# Shaping an antibody Fv against HypC/HupF

The target is HypC/HupF from Sutterellaceae, a small chaperone that helps assemble hydrogenases.

Target sequence: MCLAIPARITRVADDGRTAEADIGGIEKSIDVSLIDDPKPDDWVIVHVGFALNRISPEEAAETLKLINAEGGLS

The binder is an antibody Fv, with VH and VL each numbered sequentially.

Starting design: VH: EVQLQQSGAELVKPGASVKLSCTASGFSIDNHFMHWVKQRPEKGLEWIGRIYPFDNLLKYDPKFQDKATITADTSSNTAYLQLSSLTSEDTAVYYCAGSEPPAMNYWGQGTTLTVSS VL: DIQMTQSPASLSASVGETVTITCRASGNIRYRLAWYQQKQGKSPQLLVYNADTLADGVPSRFSGSGSGTQYSLKINSLQPEDFGSYYCQHASADSGTFGGGTKLEIK

This is the structural model for those sequences.
Amino acid sequence: MCLAIPARITRVADDGRTAEADIGGIEKSIDVSLIDDPKPDDWVIVHVGFALNRISPEEAAETLKLINAEGGLS
Amino acid sequence: EVQLQQSGAELVKPGASVKLSCTASGFSIDNHFMHWVKQRPEKGLEWIGRIYPFDNLLKYDPKFQDKATITADTSSNTAYLQLSSLTSEDTAVYYCAGSEPPAMNYWGQGTTLTVSS
Amino acid sequence: DIQMTQSPASLSASVGETVTITCRASGNIRYRLAWYQQKQGKSPQLLVYNADTLADGVPSRFSGSGSGTQYSLKINSLQPEDFGSYYCQHASADSGTFGGGTKLEIK
């Protein structure tokens, strides 16, 4: 079962299609081609390697708290 | 084999509501964007909105926000479009489409809706 | 809201010719652009996504290009089966706005 996981964008590639993001303390490459105007420090929900939706930092913190209570990401 | 099978043609009176369906086979709608698109006779394509059923992420074009309601039922692998307060302007073919992110690459056959007095 | 202006509205060309259809966005969409073909009486089919990536099974005579607000679909060496309508789309999680379409007729 795949989880939708909050990630914080740290850098966006020049073409705006891929980004580096902090996912649970680990930096990974994600596809941001669905997100309009992605920027560093944006929070997104990631599923199957794709950013699906932008979320608030408050929503991200809430979601990460729930994930960590269930055994964590790392 | 991937398919989107849409419900049959509808003939309805002005003022009524209708609910159109789109059932996927060959993939789960739970992890796809499911879109609805309107095409009136001799007109182009108009995006109505979409749902990502896994966490019920909805988005509508503002033109349709008071006209359309998009839902999904992952247990039946079916997306729905409900149209309310029908007028002759709602007479169109309605397509469902599925996105395997980032591509919008699966299309249903279309459902013809006729709104006639 | 991003508006998509597509040109020309109709186009007539002979088999073997090369044609280009253009799409202008009202703001920078940074490659969030798809192209679709719709043959008469049929559902649309994806040709290009992310501005320049061909969908699976699409012949290499089709190509997409562009950046910012200006995008193009090029069809090299037109074939009889290329007759139909073509649509661009601002394609993202938050938007699906289509251009007005181009009807391509083969002489």
């Amino acid at each position: 079962m795949c989880l939708a996981i909050p990630a914080r964008i740290t850098r966006v590639a020049d073409d705006g299609r891929t980004a580096e993001a902090d996912i649970g303390g680990i930096e990974k490459s994600i596809d941001v081609s669905l997100i309009d105007d992605p920027k560093p420090d944006d929070w997104v929900i990631v599923h199957v390697g794709f950013a699906l939706n932008r979320i608030s930092p408050e929503e991200a913190a809430e979601t990460l708290k729930l994930i960590n209570a269930e055994g964590g990401l790392s | 084999e991937v398919q989107l099978q849409q419900s049959g043609a509808e003939l309805v009176k002005p003022g009524a509501s209708v609910k159109l369906s789109c059932t996927a086979s060959g993939f789960s709608i739970d992890n796809h964007f499911m879109h609805w698109v309107k095409q009136r006779p001799e007109k182009g394509l108009e995006w109505i909105g979409r749902i990502y059923p896994f966490d019920n992420l909805l988005k509508y074009d503002p033109k349709f926000q008071d006209k359309a309601t998009i839902t999904a039922d992952t247990s039946s692998n079916t997306a729905y479009l409900q149209l309310s307060s029908l007028t002759s302007e709602d007479t169109a073919v309605y397509y469902c489409a599925g996105s395997e992110p980032p591509a919008m690459n699966y299309w249903g056959q279309g459902t013809t809706l006729t709104v006639s007095s | 809201d991003i508006q998509m202006t597509q040109s020309p509205a109709s186009l007539s060309a002979s088999v073997g010719e090369t044609v280009t259809i253009t799409c202008r966005a009202s703001g920078n969409i940074r490659y969030r652009l798809a192209w679709y073909q719709q043959k008469q009486g049929k559902s649309p089919q994806l040709l290009v996504y992310n501005a320049d990536t061909l969908a699976d099974g699409v012949p290499s005579r089709f190509s997409g290009s562009g950046s910012g607000t200006q995008y193009s679909l090029k069809i090299n060496s037109l074939q009889p089966e290329d007759f139909g309508s073509y649509y661009c789309q601002h394609a993202s999680a938050d938007s699906g706005t289509f251009g007005g379409g181009t009807k391509l007729e083969i002489k």

The site spans the target's loops at A13 to R17 and V32 to D36, which face VL, and strand residues such as H47, F50 and L52, which face VH. All structures and outcomes here are computed, and none comes from an experiment. Each mutant is compared with the baseline, meaning the best design so far.

## VL at the target's charged loops

VL Y31 rests against the target's D15 and R17. True or false: Y to E at position 31 is predicted to cost some binding.

True, predicted binding is weaker. The mutant has no reliable pose, so its contacts are unknown. Glutamate probably suffers from losing the ring's packing surface and bringing a negative charge near D15.

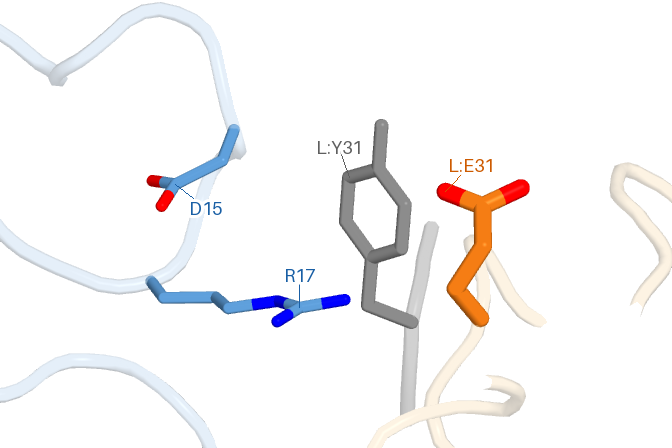
VL Y to E at position 31 beside target D15 and R17, with the old side chain gray, the new one orange and target residues blue. Each close-up shows one of several predicted models, with close polar atoms joined by dashes; only those that persist from model to model count as bonds in the text.

VL D94 sits near a like charge, the target's D36. What's the verdict on D to W at position 94?

Strongly unfavourable, with much weaker predicted binding and no dependable pose. Removing a repulsion might seem helpful, but tryptophan may be too bulky here, or the aspartate may help shape CDR-L3.

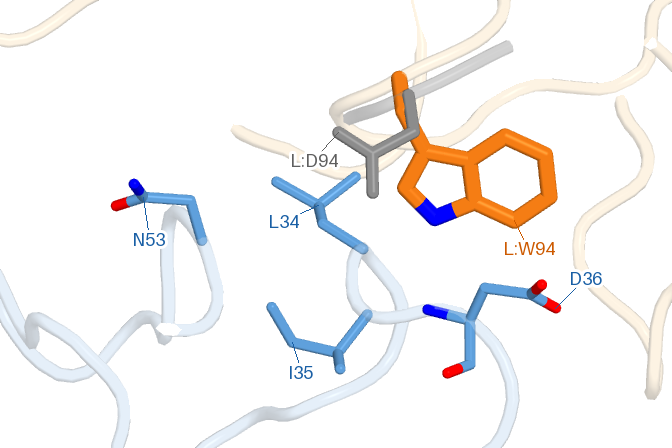
VL D to W at position 94, with target L34, I35, D36 and N53.

VL D52 forms a salt bridge with the target's R17. Is modelled binding weaker or stronger with D to E at position 52?

Neither. The longer glutamate makes no lasting target contact, and VL Y31 stops packing against R17. The salt bridge seems to contribute little, perhaps because water competes for the charges.

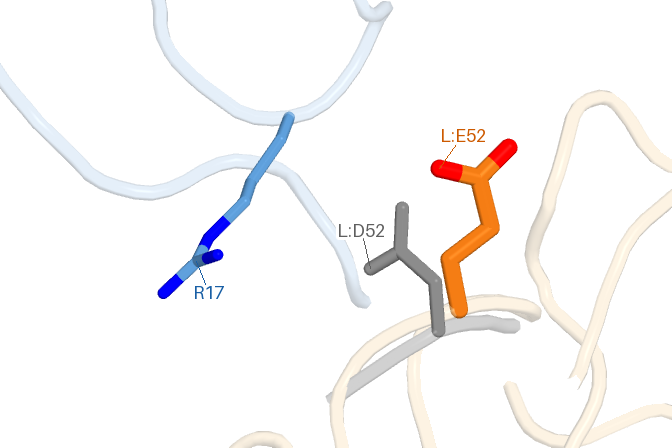
VL D to E at position 52, with target R17.

## The VH side of the interface

VH F54 lies against the target's A4. Does the mutant with F to L at position 54 lose predicted affinity?

No, it is about the same. Leucine only grazes the target's C2, while VH R50 gains a hydrogen bond to the target's N53. Either the ring adds little or the new bond offsets its loss.

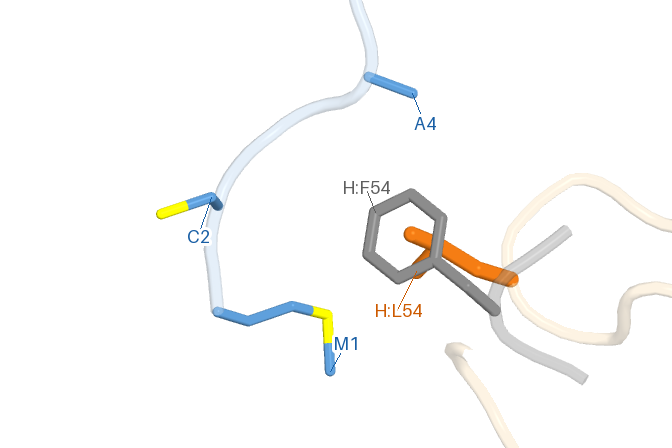
VH F to L at position 54, with target M1, C2 and A4.

VH N31 just brushes the target's H47. Does N to D at position 31 retain, exceed or fall short of the baseline's predicted binding?

It retains it. Aspartate brushes H47 in the same way, and such a marginal contact probably gives the added charge little to act on.

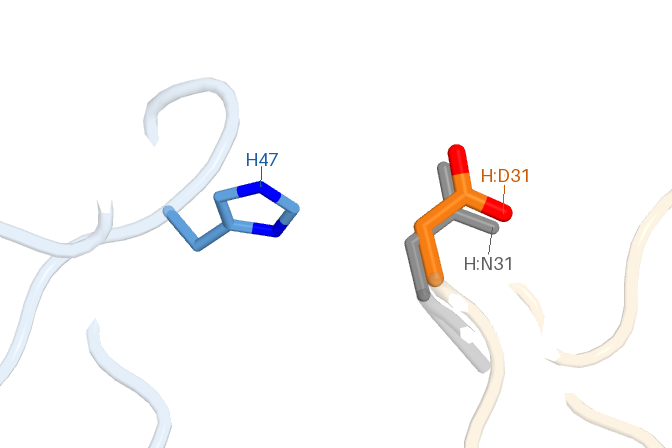
VH N to D at position 31, with target H47.

## VL around the target's A13 to R17 loop

VL T53 makes glancing contact with the target's R17. In short, what is the expected effect of T to W at position 53?

Essentially none. Tryptophan can stack against arginine, but here it finds no persistent partner and presumably points away from the target.

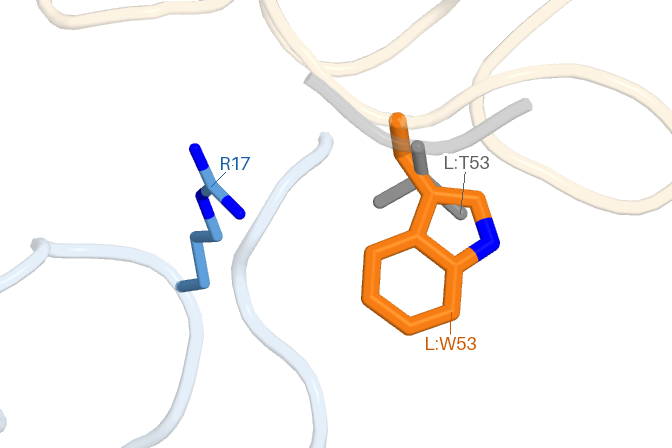
VL T to W at position 53, with target R17.

VL R30 hydrogen-bonds to the target's backbone at A13 and D14 and packs against G16. True or false: R to G at position 30 would reduce computed binding.

False; computed binding is retained. Glycine has no stable contact, and VL R32 loses its bonds to the target's G16 and V32 backbone. However, VL Y31 leaves D15 to bond with the G16 backbone and pack against S33, and VH R50 bonds to N53. These rearrangements may make up for the losses.

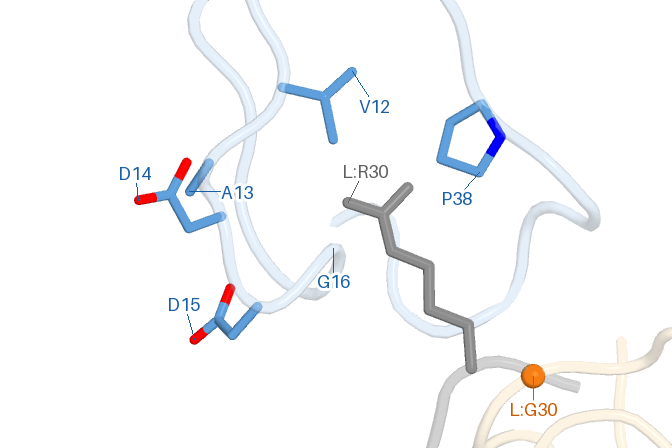
VL R to G at position 30, with target residues V12 to G16 and P38.

## CDR-L3 at the target's L34 and D36

VL H90 hydrogen-bonds to the target's D36. What's the verdict on H to D at position 90?

Very unfavourable: predicted binding falls sharply, and the complex cannot be placed with confidence. The likely cause is a carboxylate facing D36, with the negative VL D94 already nearby. None of the substitutions so far is kept.

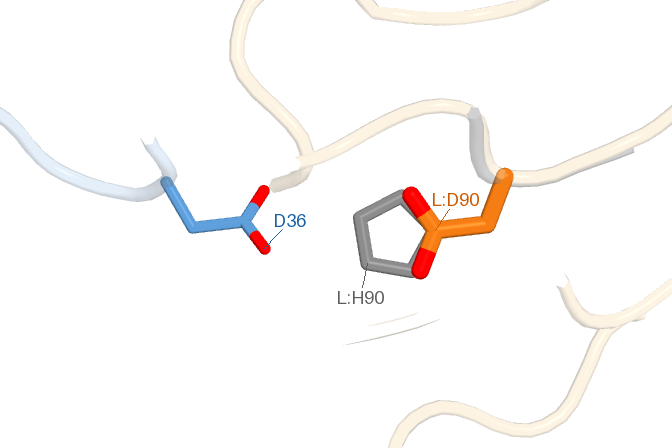
VL H to D at position 90, with the mutant laid onto the earlier design's pose beside target D36.

VL A93 packs against the target's L34, and their backbones share a hydrogen bond. Is predicted binding weaker or stronger with A to S at position 93?

Stronger, and this mutant becomes the baseline. Serine keeps the bond between backbones and adds hydrogen bonds to the target's backbone at L34 and L52. Its hydroxyl seems small enough to fit while satisfying polar groups that a methyl cannot.

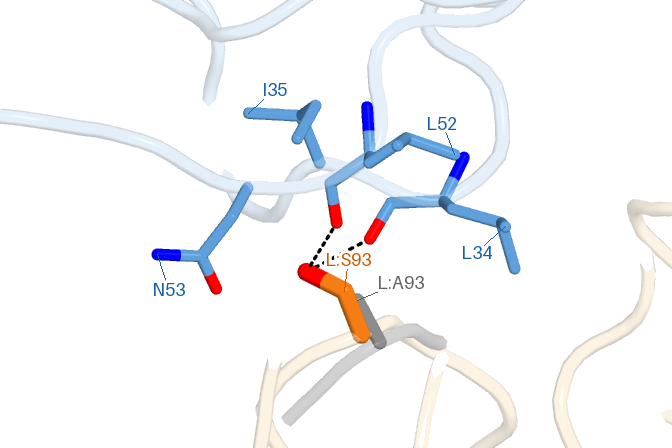
VL A to S at position 93, with target L34, I35, L52 and N53.

## VH along the target's strands

VH F33 packs against the target's L34 and L52. Does the mutant with F to N at position 33 lose modelled affinity?

No, it gains modelled affinity, and the substitution joins VL S93 in the baseline. Asparagine hydrogen-bonds to the target's L52 backbone and to N53.

Its neighbours shift too. VH Y52 loses its bond to H47 but packs against I45 and N53, VH P101 trades L34 for L52, and VH F54 leaves A4. A small amide apparently suits the polar groups here better than a ring does, and may let VH settle into a better fit.

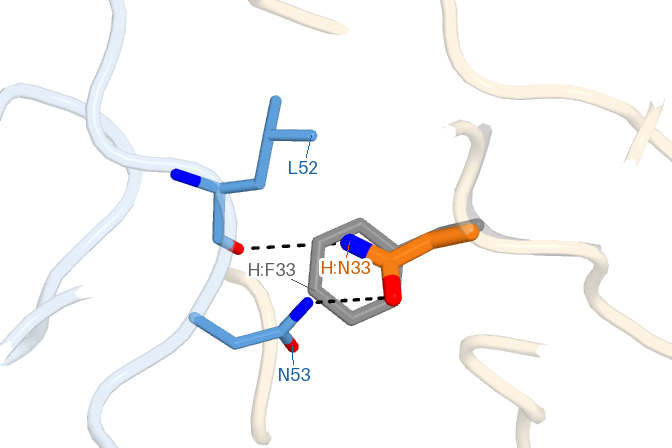
VH F to N at position 33, with the old binder laid onto the new pose beside target L52 and N53.

VH F54 now only skims the target's T63. Does F to Y at position 54 retain, exceed or fall short of the baseline's computed binding?

It retains it, and the baseline stays. Tyrosine lightly touches the target's A4, T63 and I67 without a hydrogen bond. As with leucine earlier, the contacts seem too loose for the exact side chain to matter.

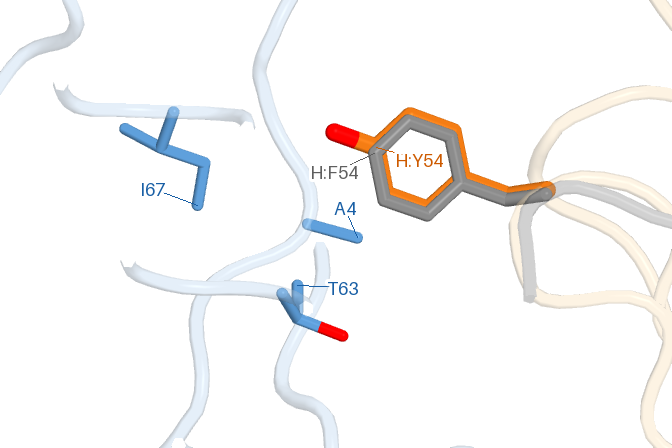
VH F to Y at position 54, with target A4, T63 and I67.

VH D55 hydrogen-bonds to the target's T63. What is the expected effect of D to L at position 55?

It is expected to enhance binding, and it is carried into the baseline. Leucine packs against the target's I45. VH F54 also settles against A4 and T63, and VL Y31 regains D15. Covering the nonpolar I45 is probably worth more than a hydrogen bond from a charged group that is costly to strip of water.

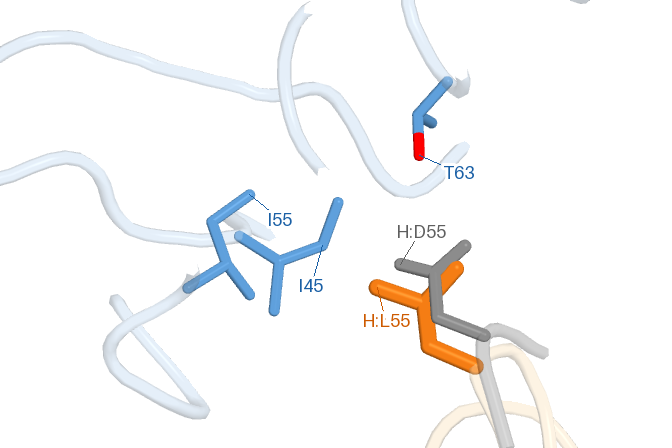
VH D to L at position 55, with target I45, I55 and T63.

## CDR-L3, CDR-H3 and CDR-L1

VL S95 is in faint contact with the target's D36. True or false: S to T at position 95 is predicted to cost binding.

False; predicted binding holds level. Threonine touches D36 just as faintly, so its extra methyl seems to find little use. VH F54 picks up the target's L66 without evident benefit.

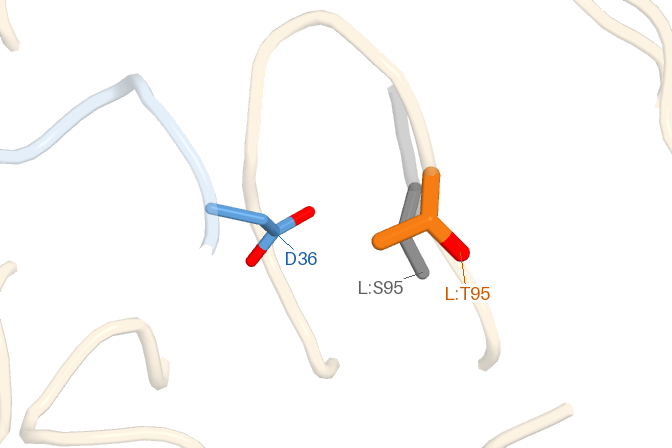
VL S to T at position 95, with target D36.

VH A103 has no regular contact with the target. What's the verdict on A to S at position 103?

Neutral, with predicted binding about unchanged. Serine makes no regular contact either, though VH P102 stops packing against the target's F50. Unlike the hydroxyl at VL 93, this one appears to have no target partner within reach.

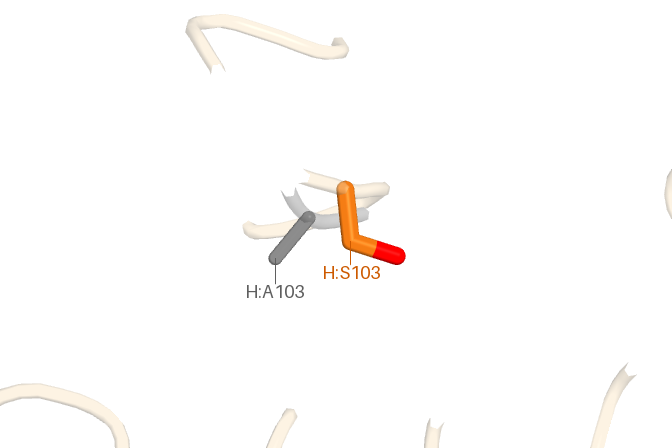
VH A to S at position 103, with no target residue close enough to be drawn.

VL S92 hydrogen-bonds to the target's D36. Is modelled binding weaker or stronger with S to I at position 92?

Neither. Isoleucine packs against L34 and D36, and VL R30 swaps its bond to the D14 backbone for a salt bridge with the target's D37. VL Y31 loses D15, and VL H90 loses its bond to D36. Gains and losses may cancel. Since H90's bond can go without a net penalty, the earlier aspartate at that position more likely did its harm through charge.

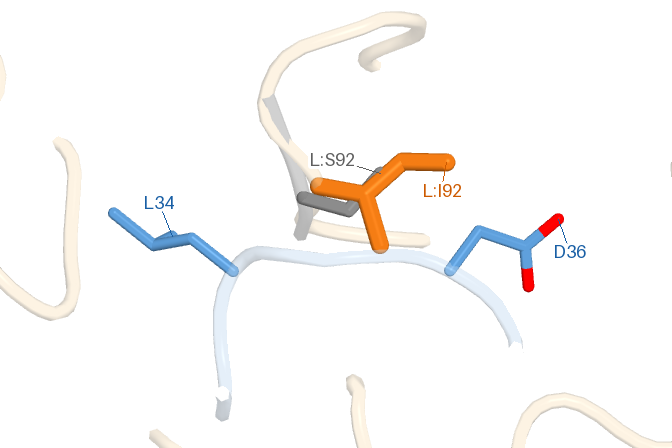
VL S to I at position 92, with target L34 and D36.

VL Y31 packs against the target's D15 and R17. Does the mutant with Y to H at position 31 lose predicted affinity?

No, it is roughly preserved, and the baseline stands. Histidine keeps the packing against R17 but not D15. Set beside the glutamate result, this suggests that a ring without negative charge is enough.

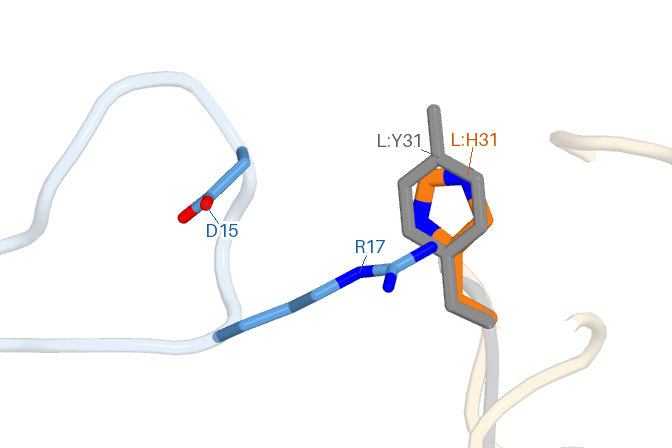
VL Y to H at position 31, with target D15 and R17.

## What this target wants

The best design carries A to S at VL position 93, F to N at VH position 33 and D to L at VH position 55. Its predicted binding is far better than the starting design's, and its interface is modelled with confidence.

Final design: VH: EVQLQQSGAELVKPGASVKLSCTASGFSIDNHNMHWVKQRPEKGLEWIGRIYPFLNLLKYDPKFQDKATITADTSSNTAYLQLSSLTSEDTAVYYCAGSEPPAMNYWGQGTTLTVSS VL: DIQMTQSPASLSASVGETVTITCRASGNIRYRLAWYQQKQGKSPQLLVYNADTLADGVPSRFSGSGSGTQYSLKINSLQPEDFGSYYCQHASSDSGTFGGGTKLEIK

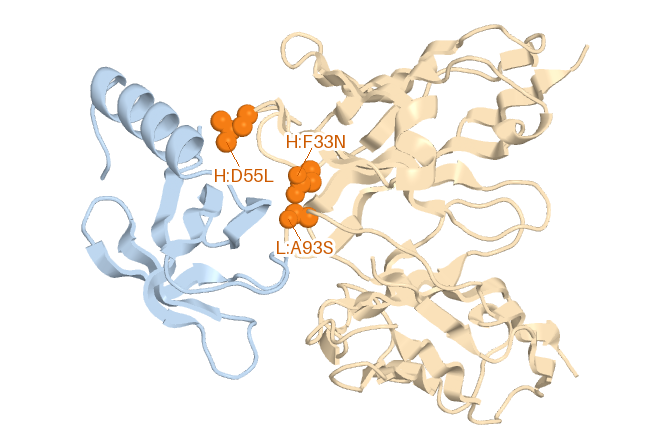
The whole final complex, with the target pale blue, the binder pale orange and side chains that differ from the start as orange spheres.

The predictions favor small polar side chains where the target's backbone is within reach: serine at VL 93 for L34 and L52, and asparagine at VH 33 for L52 and the neighbouring N53. They favor nonpolar packing against the target's I45, supplied by leucine at VH 55, and a ring at VL 31 against R17.

Other modelled contacts come from positions that were never varied. VL R32 bonds to the target's backbone at G16, V32, S33 and I35, VH Y52 covers I45, L52 and N53, and VH P101 and P102 rest on F50. By contrast, VH 31, 54 and 103 and VL 30, 52, 53, 92 and 95 tolerate the substitutions tried, with no predicted gain.

The predictions argue against acidic side chains at VL 31 and VL 90, near the target's D15 and D36, and against the bulk of tryptophan at VL 94. Histidine at VL 90 and aspartate at VL 94 are the safer choices beside D36.